Side-chain chemistry at the interface of a minibinder and a bacterial ester cyclase

The chemical problem at this site is to cover a broad, largely hydrophobic stretch of β-strands while accommodating the polar and charged groups around it. The target is a bacterial ester cyclase, and the binder is a 64-residue protein that lays two helices across those strands and the neighbouring loops and helices. All structures and effects described here are computed, and none has been confirmed by experiment.

Target sequence: MTPEEENLGNRSHKEWLEGHNPDIVDEIYAEDCVIYGNHMPRAIRFGREGFKAYGAGLYTAFPDMKIHHDMVVTEEDGQYQMVFWTFTGTHLGPMGQIPPTGRKVSMSGIDVFRVADGEIKELYLAQDALGLMQQLGVIPG

Starting binder sequence: MTFIEELAEAIRFFEKMIERLEEFLDSFEDELSDDIFEDFVDDYELYKKIADRLEKIRKRLENR

Predicted complex (target, then binder):
């Protein structure tokens, strides 16, 4: 994996999501990219346009969002990079039908990127959406 | 730690999320709106699919 390829996950988190700049998705994700992520709209889980919409939903709901990289592990001679991350933010905008709660949240997650030809081809994303929703006070527990 | 070892830890993270969702859904099904219940059932099924996929990747990398 090249140094540019090793930086694609960081660009996804810092430039796109924290930076509120969806044009980054077109630069770093393959046109035919596939995203396997929980708690995303089913109709738009595939391809760049669906993922841009998902990201816009995040930074609309959490305009101050940060994704802290707890550990980054790159497969030496392969195509895979893992990022163990912690998301933080304040719920200051609408999240679907949920009006802003004003609550600060912290959510753990993992991204596994498959990278080839200078682009992200696949993303396997797990996020603790249950914990997030409980912290927002919109579900029991 | 090697990438394969950390991939095993990622799989454990998914397995933990599955356990937490099972406990949550079993405990609170009657207190959830249908939409919220369905969203978490979808998460549960997706976590299982991703964990299976990552396990296949791990086995393939171990055999190189």
């Amino acid at each position: 994996m090249t140094p540019e390829e090793e930086n694609l996950g960081n660009r996804s988190h810092k430039e796109w999501l924290e930076g509120h700049n969806p044009d980054i998705v077109d630069e770093i994700y393959a046109e035919d990219c596939v995203i396997y992520g929980n708690h995303m709209p089913r109709a738009i889980r595939f391809g760049r346009e669906g993922f841009k919409a998902y990201g816009a939903g995040l930074y609309t709901a959490f305009p101050d969002m940060k994704i802290h990289h707890d550990m980054v592990v790159t497969e030496e001679d392969g195509q895979y990079q893992m990022v163990f991350w912690t998301f933080t933010g304040t719920h200051l905008g609408p999240m679907g039908q949920i009006p802003p709660t004003g609550r600060k949240v912290s959510m753990s997650g993992i991204d596994v990127f498959r990278v080839a030809d200078g682009e992200i081809k696949e993303l396997y994303l797990a996020q603790d959406a249950l914990g997030l929703m409980q912290q927002l006070g919109v579900i029991p527990g | 730690m090697t990438f394969i070892e950390e991939l095993a830890e990622a799989i454990r993270f998914f397995e933990k999320m599955i356990e937490r969702l099972e406990e949550f859904l079993d405990s609170f099904e009657d207190e959830l709106s249908d939409d919220i219940f369905e969203d978490f059932v979808d998460d549960y099924e997706l976590y299982k699919k991703i964990a299976d996929r990552l396990e296949k990747i791990r086995k393939r990398l171990e055999n190189r």

Each mutant is made from, and compared with, the best design so far, called the parent. Changes always refer to binder residues.

Once Leu46Asp is made, the predicted interaction with the target is strengthened. In the binder's second helix, the leucine lies against target Gly37 and Asn38. The aspartate keeps the Asn38 contact and forms salt bridges with target Arg42 and Arg45. A carboxylate plausibly suits this positively charged edge better than a hydrocarbon does, and the mutant becomes the parent.

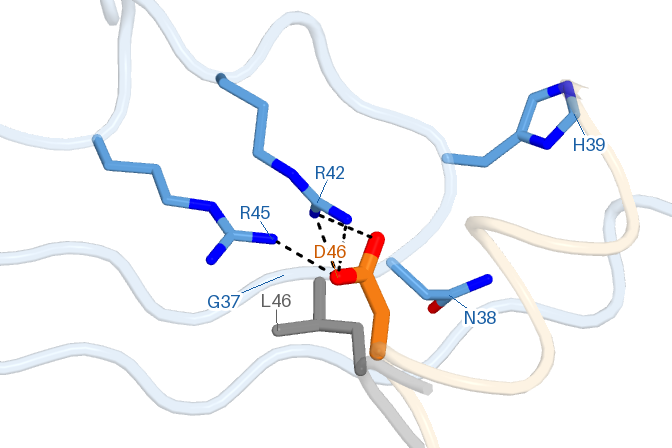
Leu46Asp beside target Gly37, Asn38, His39, Arg42 and Arg45, with the old side chain in gray, the new one in orange and target residues in blue. Dashes in these pictures mark polar contacts in a single prediction; only those that persist from model to model count as bonds in the text.

For the Glu6Ile mutant, computed binding is on par with that of the parent. The glutamate, in the first helix, touches target Met71 and Val73, whereas isoleucine keeps Val73 and exchanges Met71 for Met82 and Phe84. The patch is hydrophobic, but this modest nonpolar side chain appears only to trade contacts, and the parent is retained.

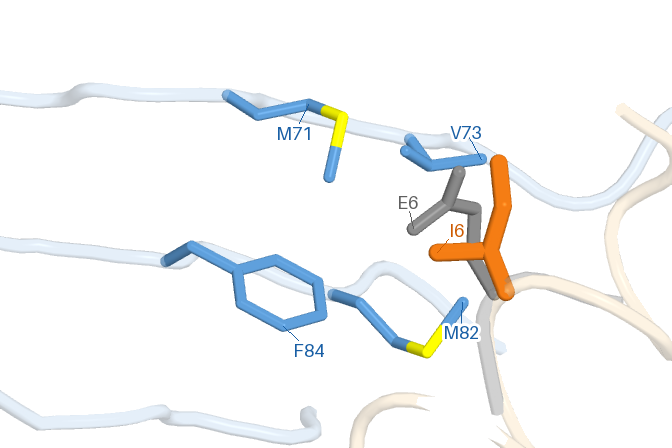
Glu6Ile among target Met71, Val73, Met82 and Phe84.

There is reason to expect that Asp43Thr makes binding weaker. The aspartate, in the second helix, hydrogen bonds to target Asn38 and the backbone of His39. Threonine merely rests against Asn38, and binder Phe40 also loses contact with target His39 and Ala129. The branched, neutral side chain probably cannot reproduce the carboxylate's bonds, and the change is discarded.

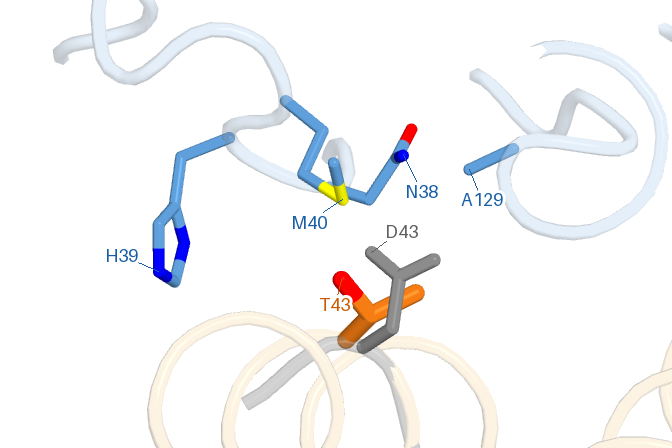
Asp43Thr with target Asn38, His39, Met40 and Ala129.

In the case of Thr2Val/Phe3Met, the mutant is predicted to bind less well. Near the binder's N-terminus, Thr2 only grazes target Val73, and valine makes no lasting contact. The Phe3 ring lies among target Val73, Glu75, Tyr80, Gln81 and Met82, and methionine keeps all but Val73. A flexible chain may fill this space less well than a ring, although the two changes are not separated. Neither is kept.

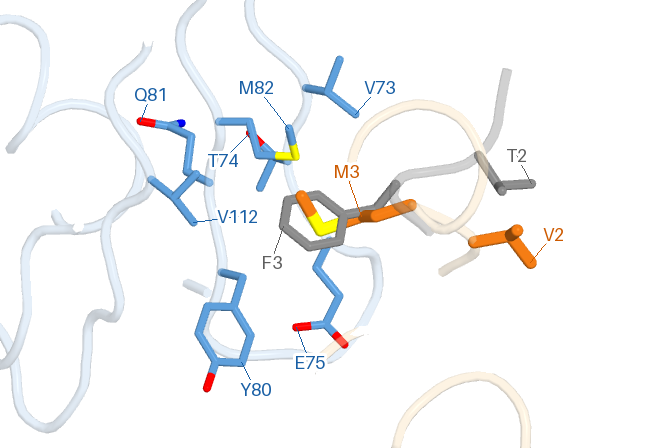
Thr2Val/Phe3Met near target Val73, Glu75, Tyr80, Gln81 and Met82.

Once Phe3Leu/Leu61Gln/Arg64Met is introduced, the design is modelled as a far weaker binder. Leu3 no longer reaches target Tyr80, Gln81 or Met82. At the binder's C-terminal end, Gln61 hydrogen bonds to target Glu75 but gives up the leucine's contact with Tyr80, while Met64 brushes Glu76 and Asp77 instead of Glu75. Lost nonpolar packing around Tyr80 is a likely cause, and the parent stands.

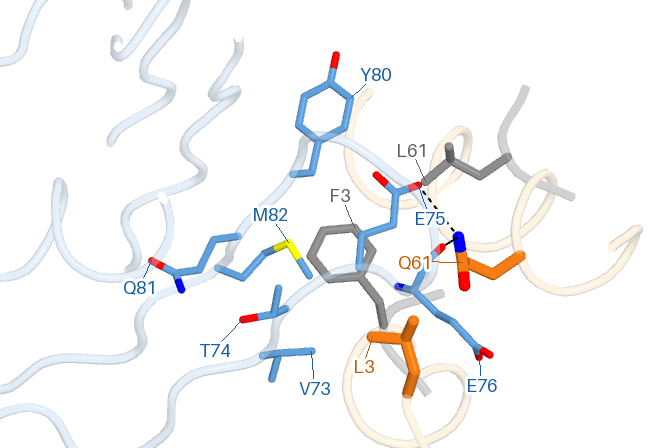
Phe3Leu and Leu61Gln near target Val73, Glu75, Tyr80, Gln81 and Met82.

Should Phe3Leu/Tyr47Gln/Ile50Thr be adopted, the target is expected to be held more weakly. Here Leu3 loses target Val73 and Gln81. In the second helix, Gln47 lacks the tyrosine's hydrogen bonds to target Asn38 and the Gln127 backbone, as well as its contact with Ala126. Thr50 keeps target Tyr36 and Tyr124 but leaves Gly37 and Asn38. Each smaller side chain covers less surface, so any could contribute, and none is carried forward.

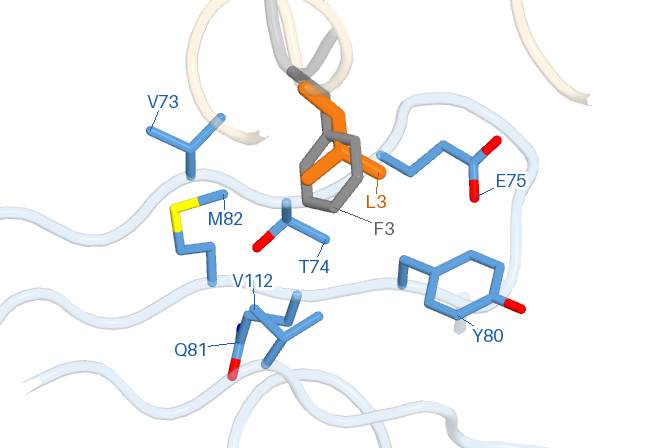
Phe3Leu with target Val73, Glu75, Tyr80, Gln81 and Met82.

With Phe3Ser/Phe24Tyr/Arg60Ser in place, the computed interaction is undermined. Ser3 hydrogen bonds to target Glu75 but abandons the ring's other partners, and Ser60 loses the arginine's hydrogen bond to target Tyr80. Tyr24 preserves the phenylalanine's contacts with target Leu130, Ile139 and Pro140 and adds a hydrogen bond to the Pro140 backbone. The new polar bonds apparently do not repay the losses, and the mutant is set aside.

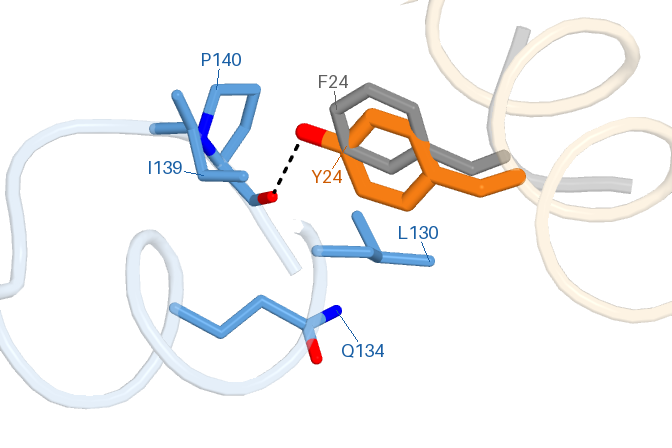
Phe24Tyr beside target Leu130, Gln134, Ile139 and Pro140.

The predicted binding of Phe3Gln/Phe14Tyr/Leu54Ala is far weaker than that of the parent. Gln3 retains only target Val73 and hydrogen bonds to the Thr74 backbone. Tyr14 keeps the phenylalanine's contact with target Ala126 and adds Ile110. Ala54 is too short to follow the leucine to target Val112 and Tyr124. Hydrophobic cover is thus lost from both helices, which may explain the large effect, and the parent is unchanged.

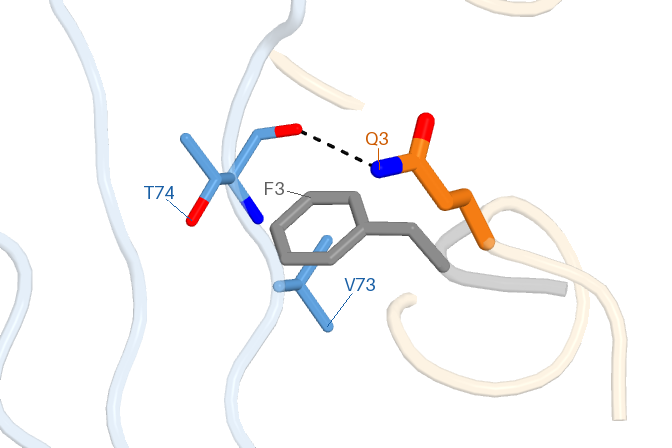
Phe3Gln near target Val73 and Thr74, with the old binder superimposed on the new pose.

Ala10Asp/Phe13Leu can be expected to make binding much weaker. Both positions face the target's strands from the first helix. Asp10 places a charge against hydrophobic target Met82 and Ile110, where alanine touched only Ile110. Leu13 gives up the ring's packing against target Ser108, Ile110 and Ala126, and only skims Phe84 and Ile110. Either burying a carboxylate or removing the ring could be costly, and both changes are dropped.

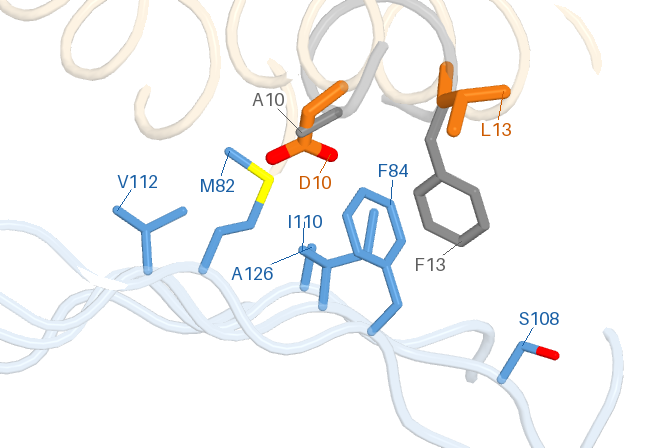
Ala10Asp/Phe13Leu over target Met82, Phe84, Ser108, Ile110 and Ala126.

As for Phe14Tyr/Asp35Glu, this mutant is predicted to bind the target better. Tyr14 rests on target Ala126 just as the phenylalanine does, and neither acid at binder position 35, in the second helix, makes a persistent contact. The contacts do not explain the gain, though it suggests that Tyr14 was not the main liability when combined with Gln3 and Ala54. Both changes enter the parent.

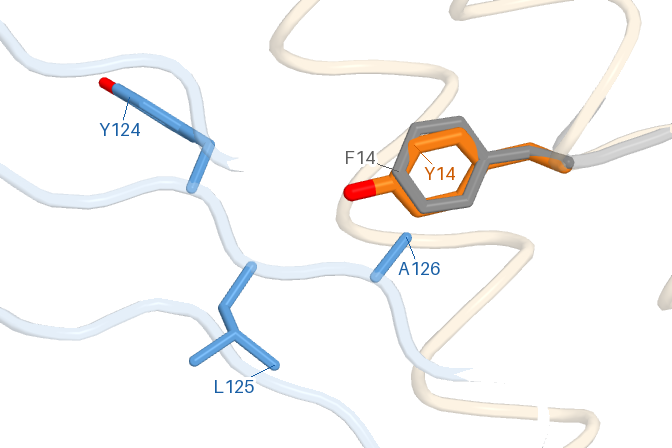
Phe14Tyr beside target Tyr124, Leu125 and Ala126.

Introducing Phe24Leu yields a weaker binder in the prediction. Leucine still meets target Leu130 and Ile139 but falls short of Pro140, and binder Leu32 also shifts from Pro140 to Ile139. Aromatic rings pack well against proline, and this single change suggests that the ring is needed to span the target loop. Phe24 stays.

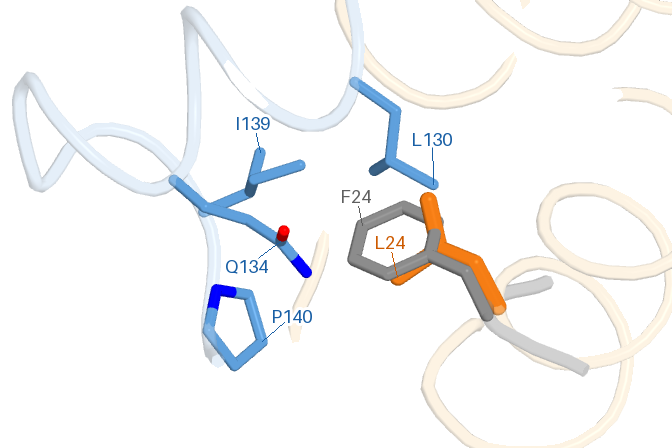
Phe24Leu with target Leu130, Gln134, Ile139 and Pro140.

If Glu6Trp/Met17Gln/Leu54Ile is adopted, the target is predicted to be held more tightly. Trp6 keeps the glutamate's contacts in this parent, with target Met71, Val73 and Met82, and extends to Phe84. Gln17 has only a marginal contact with target Asp128, against which methionine rested, and Ile54 preserves the leucine's contacts with target Val112 and Tyr124. The indole spans the hydrophobic patch that isoleucine covered only in part, making it a plausible but unproven source of the gain. All three changes are carried forward.

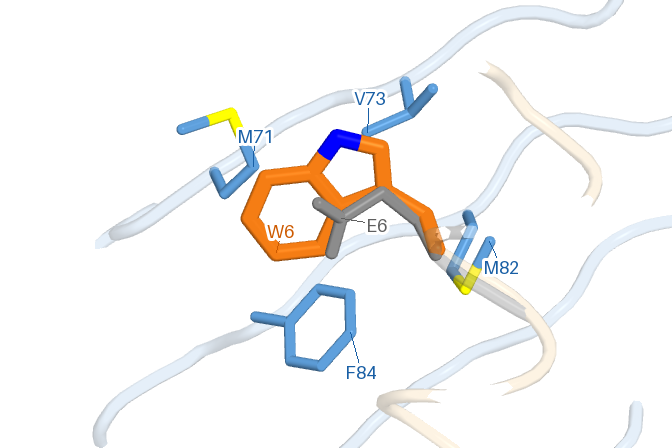
Glu6Trp among target Met71, Val73, Met82 and Phe84.

Once Ala10Leu/Asp43Gln/Leu61Pro is made, the modelled interaction is severely undermined. Leu10 adds target Met82 to the alanine's Ile110 contact, but its bulk may displace the first helix, since binder Phe3 and Glu9 lose contacts. Gln43 hydrogen bonds to target His39 instead of Asn38. Pro61 loses the leucine's contact with target Glu75 and may distort the end of the second helix. The effects cannot be separated, and the parent is kept.

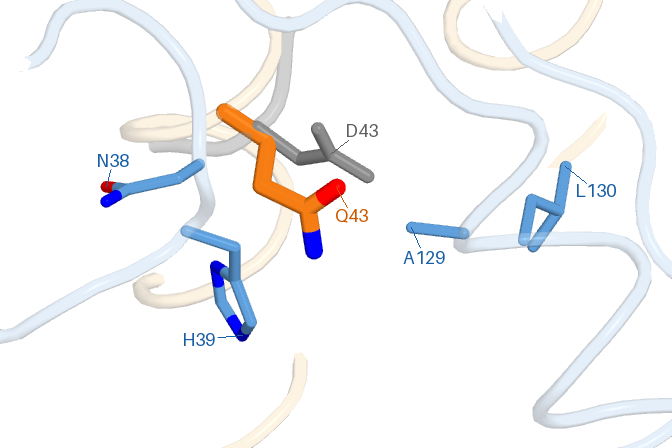
Asp43Gln near target Asn38, His39, Ala129 and Leu130.

Binding of the Phe3Tyr/Arg20Asp/Ile54Met mutant is computed to be far weaker than that of the parent. Tyr3 keeps the phenylalanine's partners except target Gln81, and Met54 still meets target Val112 and Tyr124. Asp20, in the first helix, loses the arginine's salt bridge to target Asp128 and most of its contact with Leu130. Reversing the charge near an acidic residue is the most evident suspect, though it is not tested alone. The mutant is discarded.

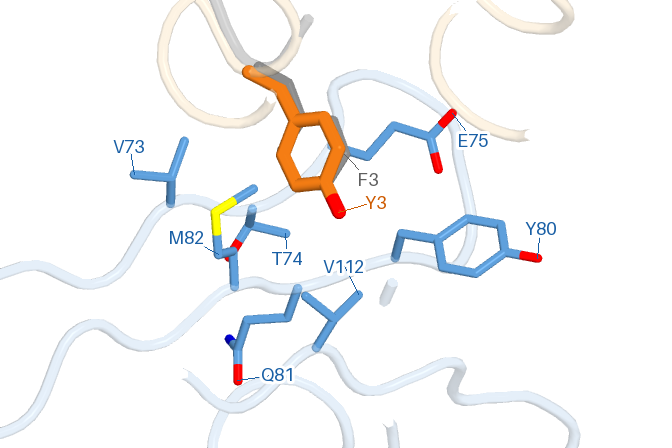
Phe3Tyr among target Val73, Thr74, Glu75, Tyr80, Gln81 and Met82.

Phe28Tyr/Tyr47Trp is expected to make binding neither stronger nor weaker. Tyr28, late in the first helix, keeps target Pro140 but loses Gly141. Trp47 remains against target Asn38 and Ala126, and replaces the tyrosine's hydrogen bond to the Gln127 backbone with packing against that residue. Aromatic bulk may matter more here than that particular bond. The parent is retained.

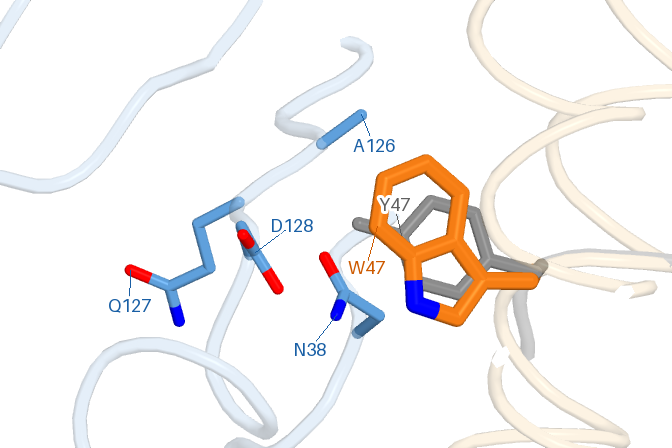
Tyr47Trp beside target Asn38, Ala126, Gln127 and Asp128.

Turning to Arg64Glu, the mutant is predicted to bind about as well as the parent. The salt bridge from the binder's last residue to target Glu75 gives way to neighbouring negative charges. A chain terminus is often mobile and solvated, which may explain why the reversal matters so little. Arg64 remains.

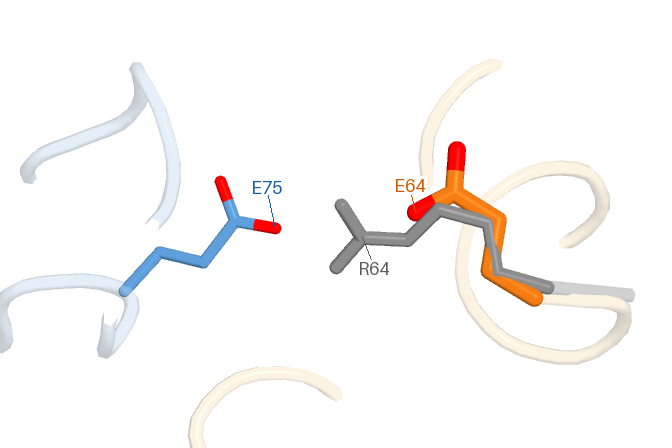
Arg64Glu next to target Glu75.

With Glu9Met/Phe40Leu/Asp43Thr introduced, the design becomes a weaker predicted binder. Met9 has less contact with target Phe84 than the glutamate does. The Phe40 ring of the second helix sits among target His39, Leu130, Met133 and Ile139, whereas leucine only grazes Leu130. Thr43 again lacks the hydrogen bond to target Asn38. Since Asp43Thr was unfavourable alone in an earlier parent, the cost of losing the ring is uncertain. None of the changes is kept.

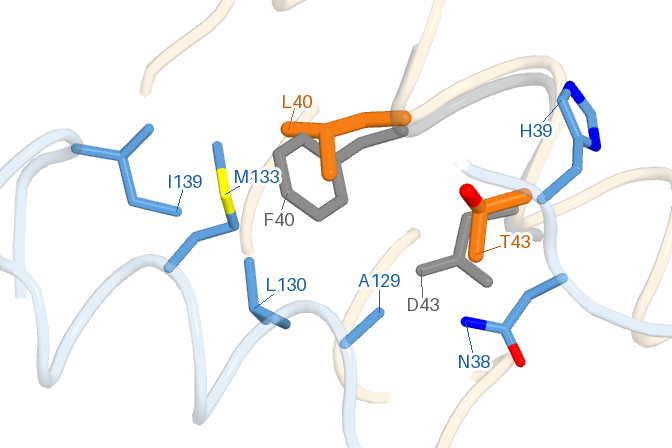
Phe40Leu and Asp43Thr with target Asn38, His39, Leu130, Met133 and Ile139.

Should Glu9Leu/Asp46Gly/Arg53Leu be adopted, the target is expected to be held equally tightly. Leu9 leaves target Phe84, and Gly46 forfeits the salt bridge to target Arg45 and the hydrogen bond to the His39 backbone. Leu53 loses the arginine's hydrogen bond to target Tyr36 but still lies against Tyr36 and Tyr124. Either the leucines compensate, or part of the earlier benefit of Leu46Asp came from removing the leucine. The parent stands.

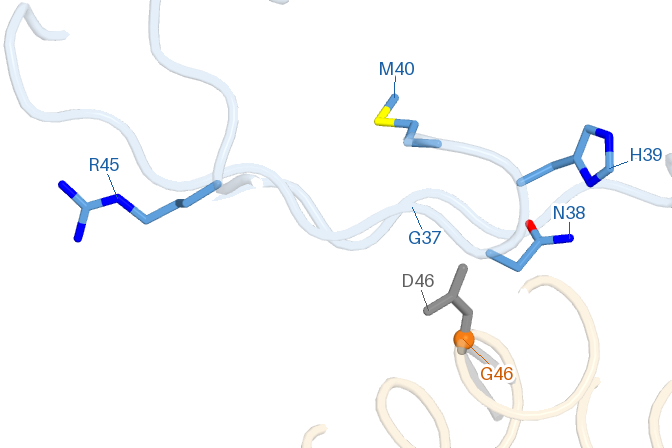
Asp46Gly near target Gly37, Asn38, His39, Met40 and Arg45.

The best design overall carries Glu6Trp/Phe14Tyr/Met17Gln/Asp35Glu/Leu46Asp/Leu54Ile. It is predicted to bind far better than the starting design, with a confidently modelled interface.

Final binder sequence: MTFIEWLAEAIRFYEKQIERLEEFLDSFEDELSDEIFEDFVDDYEDYKKIADRIEKIRKRLENR

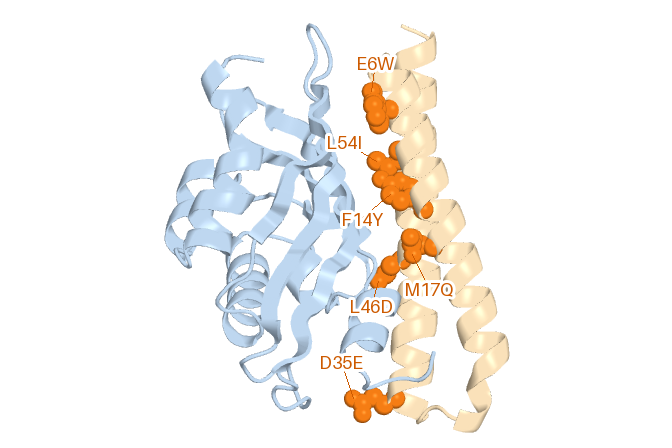
The final complex, with the target in pale blue, the binder in pale orange and side chains that differ from the start as orange spheres.

For this target, the predictions favour broad hydrophobic cover with selected polar contacts at its margins. On the strands, they favour binder Phe3 against target Val73, Tyr80 and Met82, Trp6 across the patch from Met71 to Phe84, a small Ala10 and an aromatic Phe13 over Ile110, and leucine or isoleucine at binder position 54 against Val112 and Tyr124. Binder positions 14 and 47 accommodate aromatic rings beside target Ala126. Around target Leu130, Ile139 and Pro140, binder Phe24 is preferred to leucine, and Phe40 probably contributes. Most of these preferences rest on combined changes, that for Phe24 being the most direct.

At the margins, the predictions favour binder Asp43 hydrogen bonded to target Asn38 and, less certainly, Arg20 paired with target Asp128. Aspartate is preferred to leucine at binder position 46 near the target's arginines, although its salt bridges may be dispensable, and the charge at position 64 matters little. The changes to avoid are threonine at binder position 43, leucine at 24, and the features found only in losing mutants: any tested replacement of Phe3, charge or bulk at 10, smaller side chains at 13 or 40, an acid at 20, alanine at 54 and proline at 61.